# Mutating a minibinder against the pre-rRNA-processing protein TSR2 homolog

An exposed strand offers a binder backbone hydrogen bonds, but water already satisfies those groups, and any partner must pay to displace it. On the pre-rRNA-processing protein TSR2 homolog from Pentapetalae, such a strand lay among acidic side chains and nonpolar ones, so a 69-residue minibinder had to accommodate both kinds of chemistry.

Target sequence: MEPINVEKSRHGCLEQGISAVLSRWNGLEMAVQNQWGGRDSTRKAQQLSADILSWFSQSKAPPYVEDLENLLHERMLLSFNTDIEDGSIEEISNLNLECGRTIDDCT

Starting binder: QYLNSSLGLAMIPMPDDPSVLREVIVLFAEVEAEEGEYVTLRLVYLEGDRGRIRLVEMPKEMAEYIRVQ

Folding the sequences together gives this model.
């Protein structure tokens, strides 16, 4: 009972953290604003947040940041036709992993 | 700094060979760093149908041309 409730609370907190990190990602915002994912670009950006959350749920501990970097690069290229080479994929990946490491501070 | 009103066609250095300039459609440019007569810009641009986001170092004179466009 209590472990299940803690897990649900951590997933909600992690989801909020992931969304906050992605909202600060200029490359993703530009791709959405310019519709580089087509007419579904906004929905694809929301789906990206869900994909990262799912990746955390499926990953063995400890997760490798390189796996998240590959996920983000693949999604930006295939879903948004955008090749990001400014170092931000690595930065965003590290910020998301820090969310996973620090979710114990969430309620 | 942002270049919201001057974006468009610009010649930028190529990633594999900075001595080669190619005309691209610049959608967004932001100054990441300035050092002497050079700046590093974060450029968001189109190369064909593909969006690209890169850090590009260039002389300040060239960067101002991109900003004005």

All structures and outcomes described here were predicted by computer, and none was measured at the bench. In the starting model, the binder's fourth strand ran alongside target residues Asn81 to Asp86, while its second and third strands faced target Met30 and Trp36. Each step mutated the best design so far, called the reference, and was judged against it.

Step 1. F28N and R52K replaced binder Phe28, which lay against target Met30, and Arg52, which formed a salt bridge with target Asp83. The prediction for the pair was that binding went up. Asn28 still met Met30, and Lys52 kept the salt bridge while also resting against Asp83. A closer fit of lysine may have helped, but neither mutation was tested alone. Both were carried into the new reference.

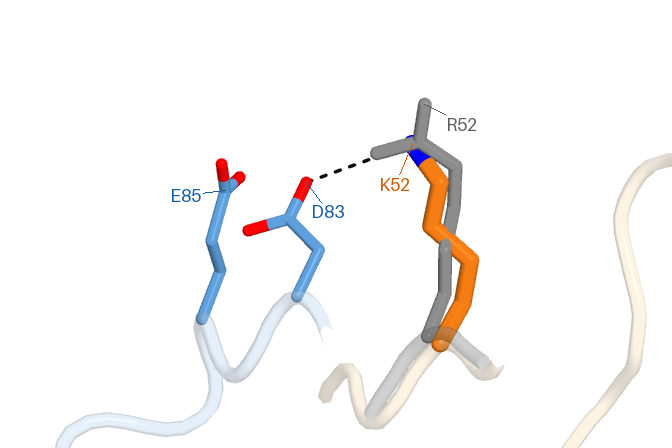
R52K near target Asp83 and Glu85, with the old side chain in gray, the new one in orange and the target's residues in blue. These views use one predicted model apiece and draw its polar contacts as dashes; the text goes by what most predictions agree on, which may be fewer bonds.

Step 2. K52G and I53M altered neighbors in the fourth strand. Lys52 had paired with target Asp83, while Ile53 had touched target Gly27, Ile84 and Asp86 and made backbone hydrogen bonds with Asp83 and Glu85. According to the prediction, the variant bound worse than the reference, which was retained. Gly52 only grazed the target, and Met53 kept the backbone pairing but shifted its side chain toward target Asn26 and Gly27. The lost salt bridge, the flexibility of glycine or the lost Ile84 contact could each have contributed.

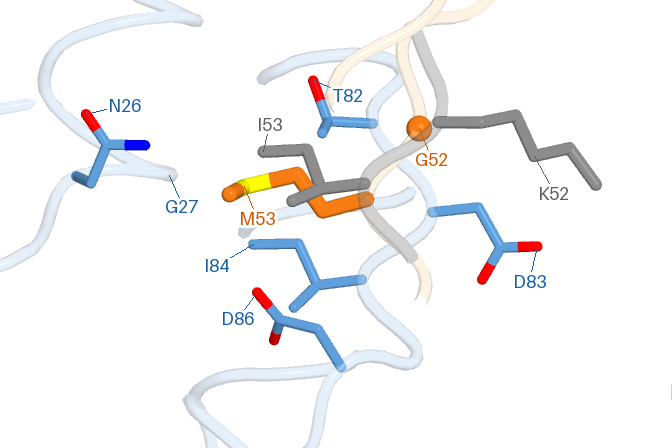
I53M and K52G with target Asn26, Gly27, Asp83, Ile84 and Asp86.

Step 3. I53V shortened the same isoleucine, and L55N put an amide in place of a leucine that lay against target Asp86. Predicted binding held, and the reference stood. Val53 lost target Gly27 but still touched Ile84 and Asp86, while Asn55 hydrogen-bonded to the Asp86 backbone. Valine, also nonpolar and beta-branched, probably preserved much of the fit, although the mutations could have offset each other.

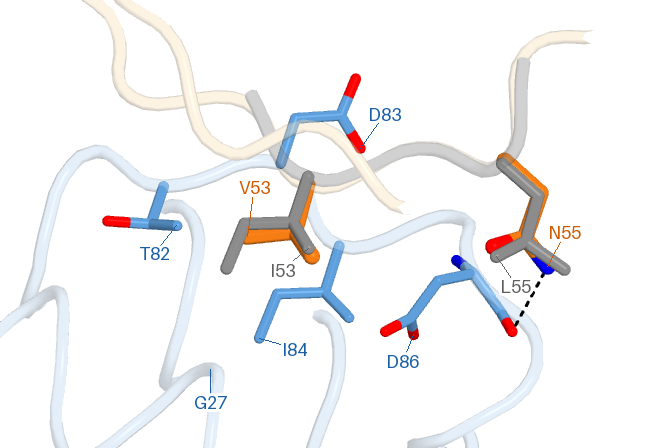
I53V and L55N with target Gly27, Thr82, Ile84 and Asp86.

Step 4. R54E, M62D and E64R were made together. Binder Arg54 had formed salt bridges with target Asp83 and Glu85, whereas Met62 and Glu64, in the binder's helix, had no lasting contact with the target. The computed outcome was essentially no change in binding, and none was kept. Glu54 sat close to the like charge of Glu85, so the contacts did not explain this tolerance.

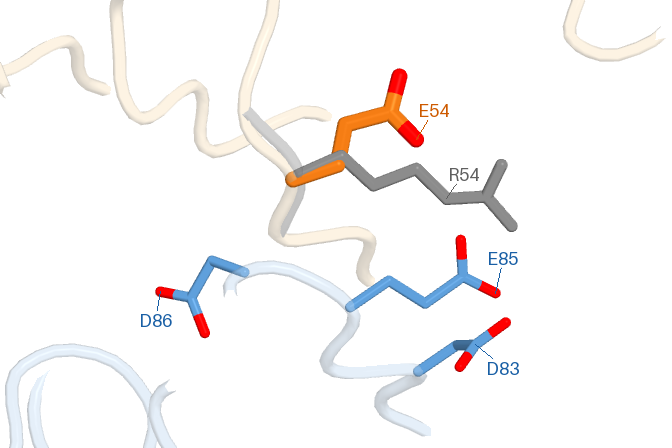
R54E with target Asp83, Glu85 and Asp86.

Step 5. R50H replaced an arginine that lay against target Leu77 and Asn81 and hydrogen-bonded to the latter, while L55A trimmed the leucine beside target Asp86. Swapping these in was predicted to leave a far weaker binder, and both were discarded. The variant could not be placed reliably on the target. Shorter side chains may have loosened both ends of the paired strand, but their separate effects were unknown.

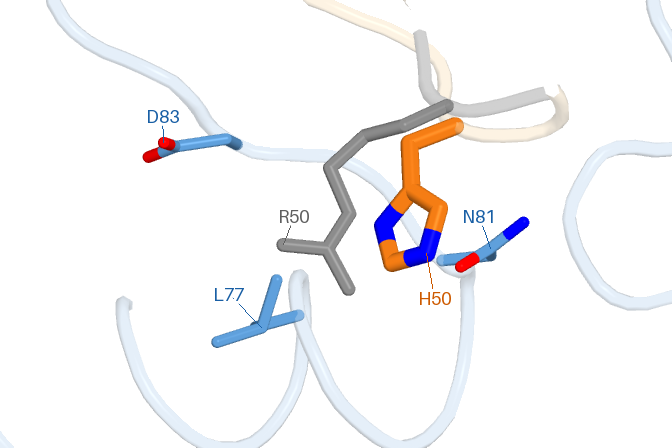
R50H with target Leu77, Asn81 and Asp83.

Step 6. K52P removed the lysine paired with target Asp83, and E57R reversed the charge of a binder residue with no regular target partner. Under these mutations, the modelled interface became far weaker, so the reference stayed. No dependable bound structure emerged. Proline lacks a backbone NH and fits poorly within a strand, which made it the likelier cause, though it was not isolated.

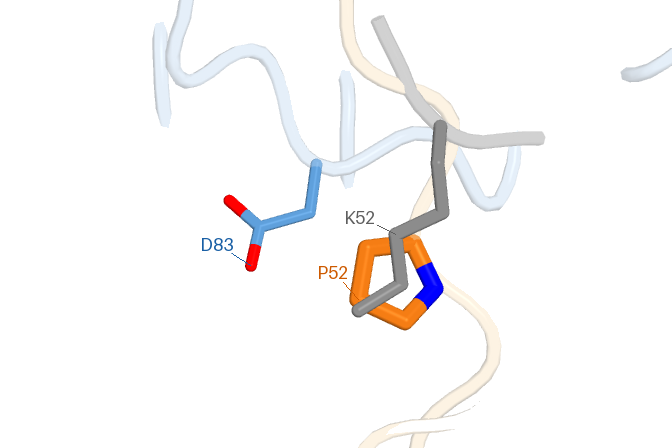
K52P with target Asp83.

Step 7. R54A cut back the arginine that bridged to target Asp83 and Glu85. The computed call was that binding stayed flat, and the mutation was not adopted. Ala54 merely brushed Glu85 and Asp86, and binder Asp16 now lay near the like charge of Glu85. Together with step 4, this suggested that the Arg54 salt bridges added little, as often happens when water competes for surface charges.

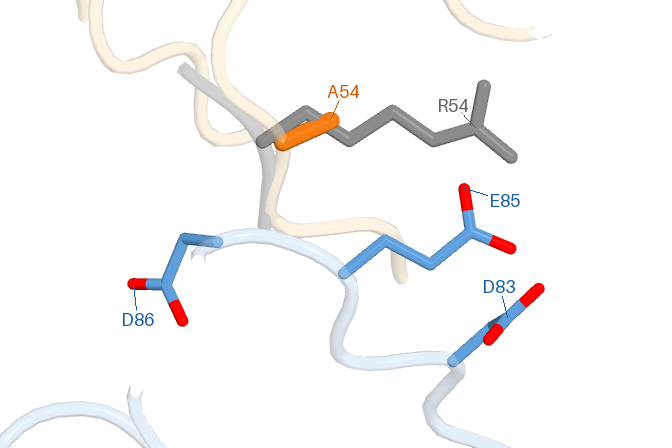
R54A with target Asp83, Glu85 and Asp86.

Step 8. I53K placed a lysine where isoleucine had met target Gly27, Ile84 and Asp86. By the prediction, this variant bound far worse than the reference, and it was dropped. Its position on the target was uncertain. Despite the acidic residues nearby, the site probably needed nonpolar packing here and could not repay the cost of stripping water from a charge.

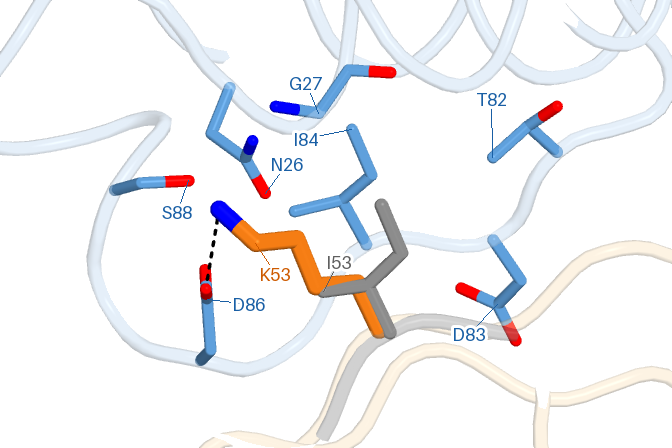
I53K with target Asn26, Gly27, Thr82, Ile84 and Asp86.

Step 9. R50S, made alone, removed the long side chain that reached target Leu77 and Asn81. Predicted binding worsened sharply, and Arg50 was retained. The model gave no trustworthy arrangement of the complex. Serine presumably could not match the reach and hydrogen bonding of arginine, and a similar shortfall in histidine could have accounted for step 5.

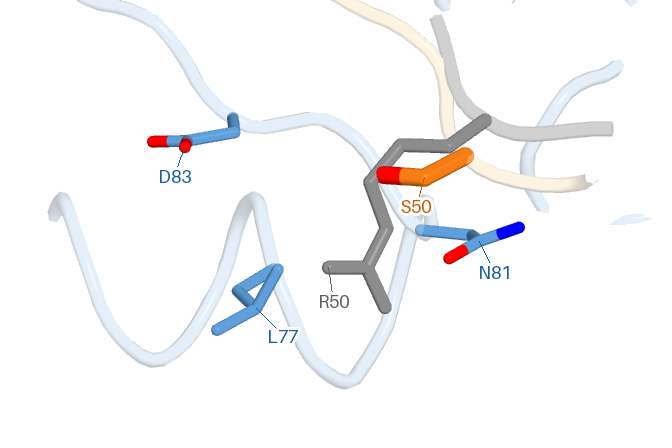
R50S with target Leu77, Asn81 and Asp83.

Step 10. L55M exchanged the leucine against target Asp86 for an unbranched nonpolar residue. The predicted result for binding was no real change, so leucine remained. Met55 lay against Asp86 as well, and its similar size and character apparently let it do the same job.

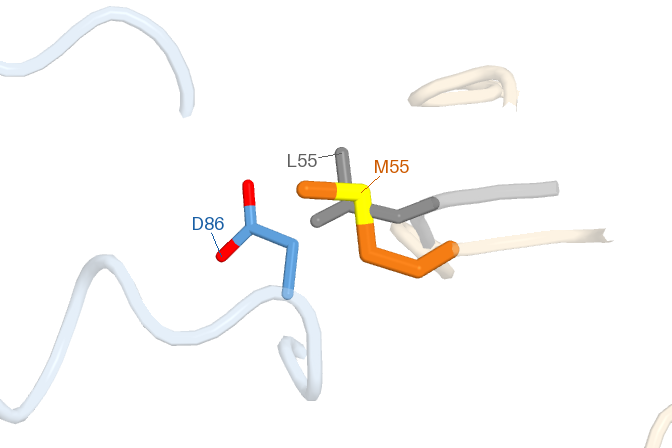
L55M with target Asp86.

Step 11. L46F, D49S and I53V were combined. Binder Leu46 had touched target Trp36, the backbone of loop residue Asp49 had hydrogen-bonded to target Asn81, and Ile53 had met Gly27, Ile84 and Asp86. The swaps were expected to leave a weaker binder and were not kept. New contacts could not be assigned with confidence. Since valine had been tolerated in step 3, suspicion fell on the bulkier Phe46 or the altered loop, without a way to separate them.

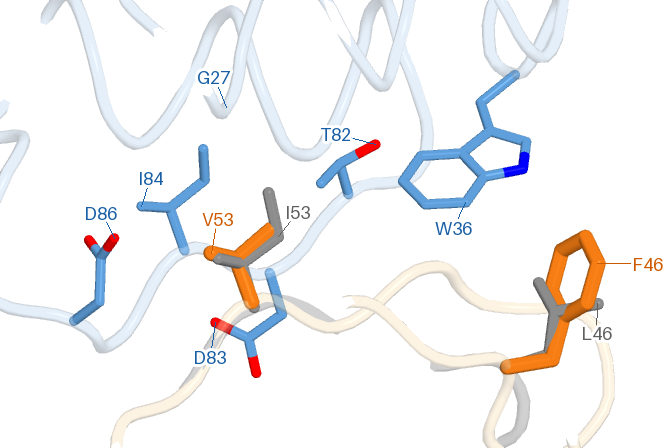
I53V and L46F with target Gly27, Trp36, Ile84 and Asp86.

Step 12. S19E added a negative charge in a binder loop, at a position with no persistent target contact. The modelled interface became neither stronger nor weaker, and the reference was unchanged. Glu19 likewise found no partner. Binder Arg54 stopped resting against target Glu85, consistent with that contact being dispensable.

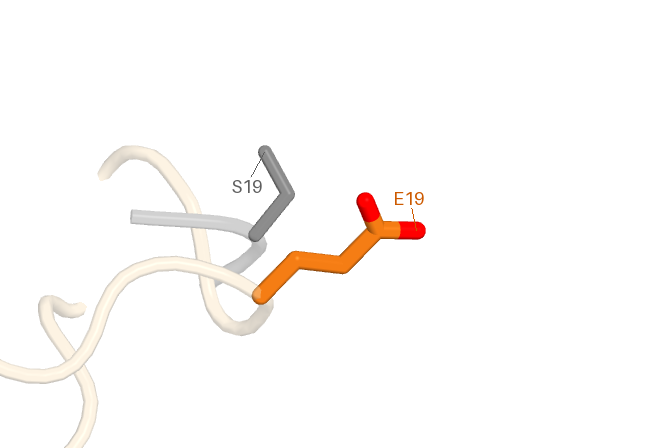
S19E, with no target residue near enough to be drawn.

Step 13. L55Q put a polar side chain in place of the leucine beside target Asp86. The prediction was that binding went down, so Leu55 stayed. Gln55 still touched Asp86, and the contacts gave no clear cause. The comparison with methionine suggested a preference for nonpolar surface. Asparagine had been tolerated alongside I53V, however, perhaps because it formed a hydrogen bond to the target backbone that glutamine did not.

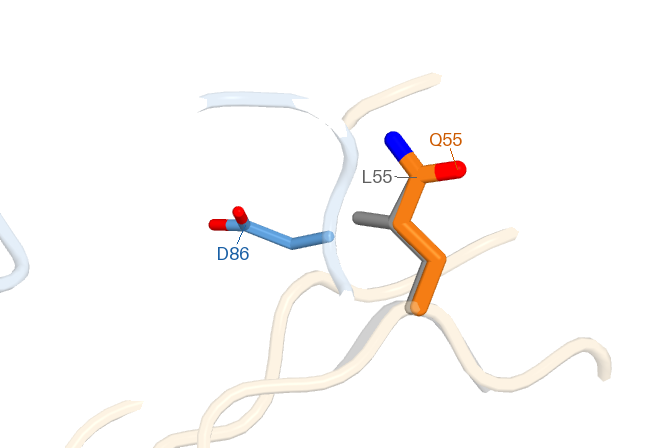
L55Q with target Asp86.

Step 14. Y2T, I53P and L55F were introduced together. Binder Tyr2 had no stable target contact, Ile53 paired with the backbone of target Asp83 and Glu85, and Leu55 touched Asp86. According to the model, the variant bound far worse than the reference, and it was set aside. No reliable complex was obtained. Proline cannot donate a backbone hydrogen bond and probably broke the strand pairing, although the other mutations may have contributed.

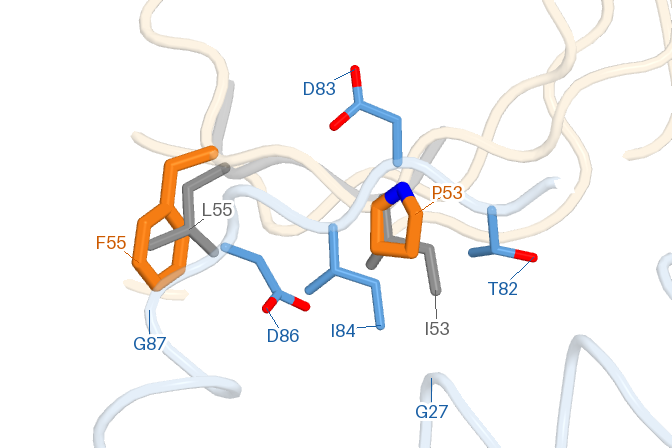
I53P and L55F with target Gly27, Asp83, Ile84 and Asp86.

Step 15. G51I, L55F and E57R all fell in the fourth strand. Gly51 had made only backbone hydrogen bonds, with target Asn81 and Asp83; Leu55 had touched Asp86, and Glu57 had no regular partner. Predicted binding improved greatly, and all three entered the new reference. Ile51 kept the backbone bonds and added packing against target Trp36 and Thr82. Phe55 lay on Asp86, and Arg57 made no lasting contact. Meanwhile, binder Leu46 lost Trp36 and binder Ile53 lost Gly27. The likeliest explanation was that isoleucine filled space left by glycine and stiffened the strand, but G51I was not tested alone.

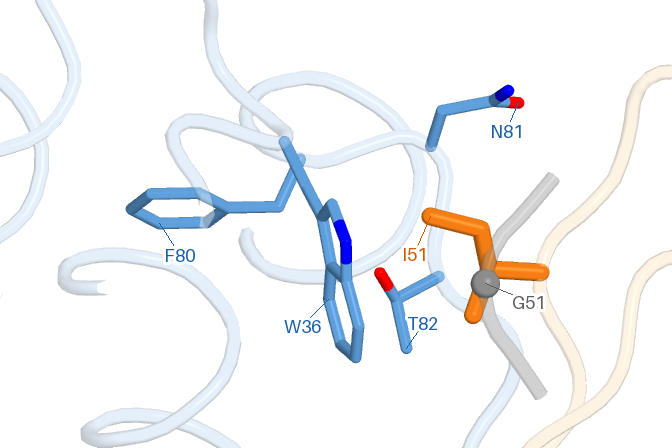
G51I with target Trp36, Phe80, Asn81 and Thr82.

Step 16. A33E changed an alanine in the binder's second strand that did not consistently touch the target. The computed outcome was no appreciable change in binding, and alanine was kept. Glu33 did not engage the target either, which probably explained why the added charge mattered so little.

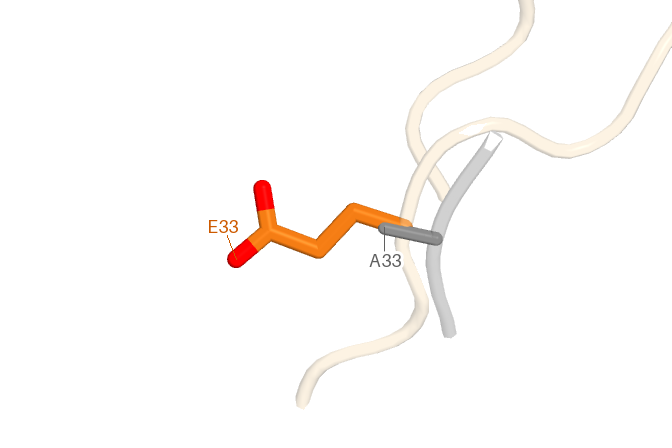
A33E, with no target residue near enough to be drawn.

Step 17. I53N put an amide in place of the isoleucine, which in this reference lay against target Thr82, Ile84 and Asp86. The swap was predicted to leave a much weaker binder and was rejected. Asn53 maintained backbone pairing and still met Ile84, but lost the packing against Thr82 and Asp86. Binder Lys52 gained salt bridges with target Asp83 and Glu85, which the current reference lacked. These polar contacts apparently could not replace a nonpolar side chain at position 53.

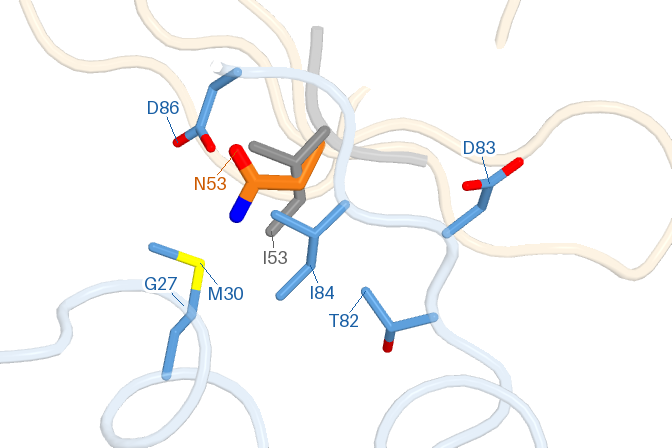
I53N with target Gly27, Met30, Thr82, Ile84 and Asp86.

Step 18. F55L restored leucine where phenylalanine had rested against target Asp86. Under this mutation, the predicted interface became stronger, and the variant became the reference. Leu55 touched the same residue, so the contacts did not explain the gain, although a smaller aliphatic group may have fitted more easily than a rigid ring. The result implied that step 15 had gained in spite of L55F.

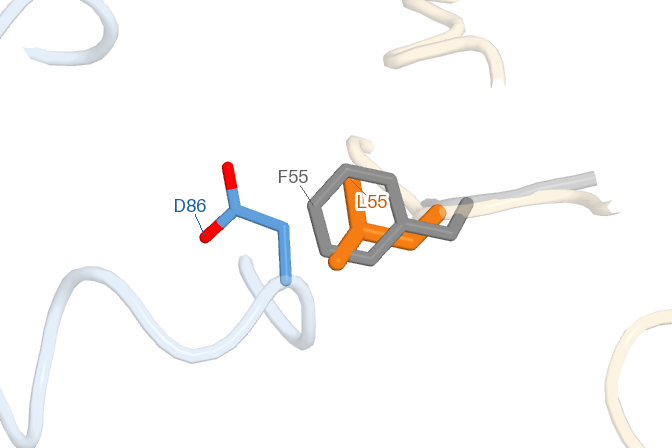
F55L with target Asp86.

The design from step 18 was the best overall, carrying F28N, G51I, R52K and E57R. Its interface was modelled with confidence, and it was predicted to bind far better than the starting design.

Final binder: QYLNSSLGLAMIPMPDDPSVLREVIVLNAEVEAEEGEYVTLRLVYLEGDRIKIRLVRMPKEMAEYIRVQ

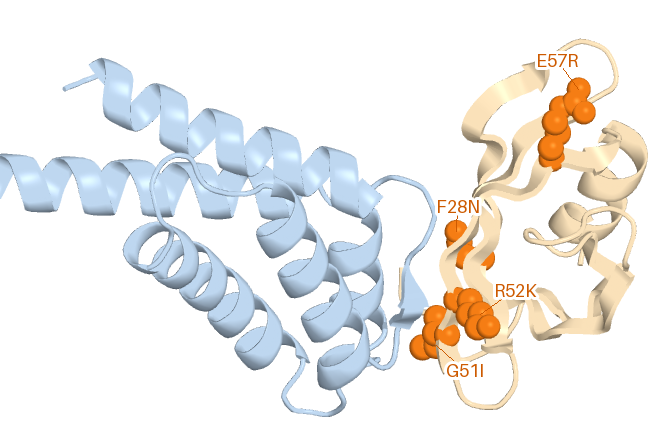
The whole final complex, with the target in pale blue, the binder in pale orange and the side chains that differ from the start as orange spheres.

Taken together, the predictions favored a binder strand that paired with the target backbone from Asn81 to Glu85 and supported that pairing with well-fitted side chains. Binder position 50 called for arginine, reaching target Leu77 and Asn81. Position 51 appeared to benefit from isoleucine against target Trp36 and Thr82, though its effect was never separated from that of E57R. Position 53 needed a nonpolar, preferably beta-branched residue against target Thr82, Ile84 and Asp86. At position 55, leucine or methionine suited target Asp86 better than glutamine did, and leucine also outperformed phenylalanine.

Around that strand, the final model placed binder Asn28 against target Met30, Val44 against Met30 and Trp36, and Arg42 in a salt bridge with Asp86, but none of these was tested individually. Although the site was acidic, the positive charge at binder position 54 was dispensable, and added negative charges at positions 19 and 33 made little difference. The predictions argued against proline within the pairing strand, a shortened side chain at position 50, and a charged or polar residue at position 53.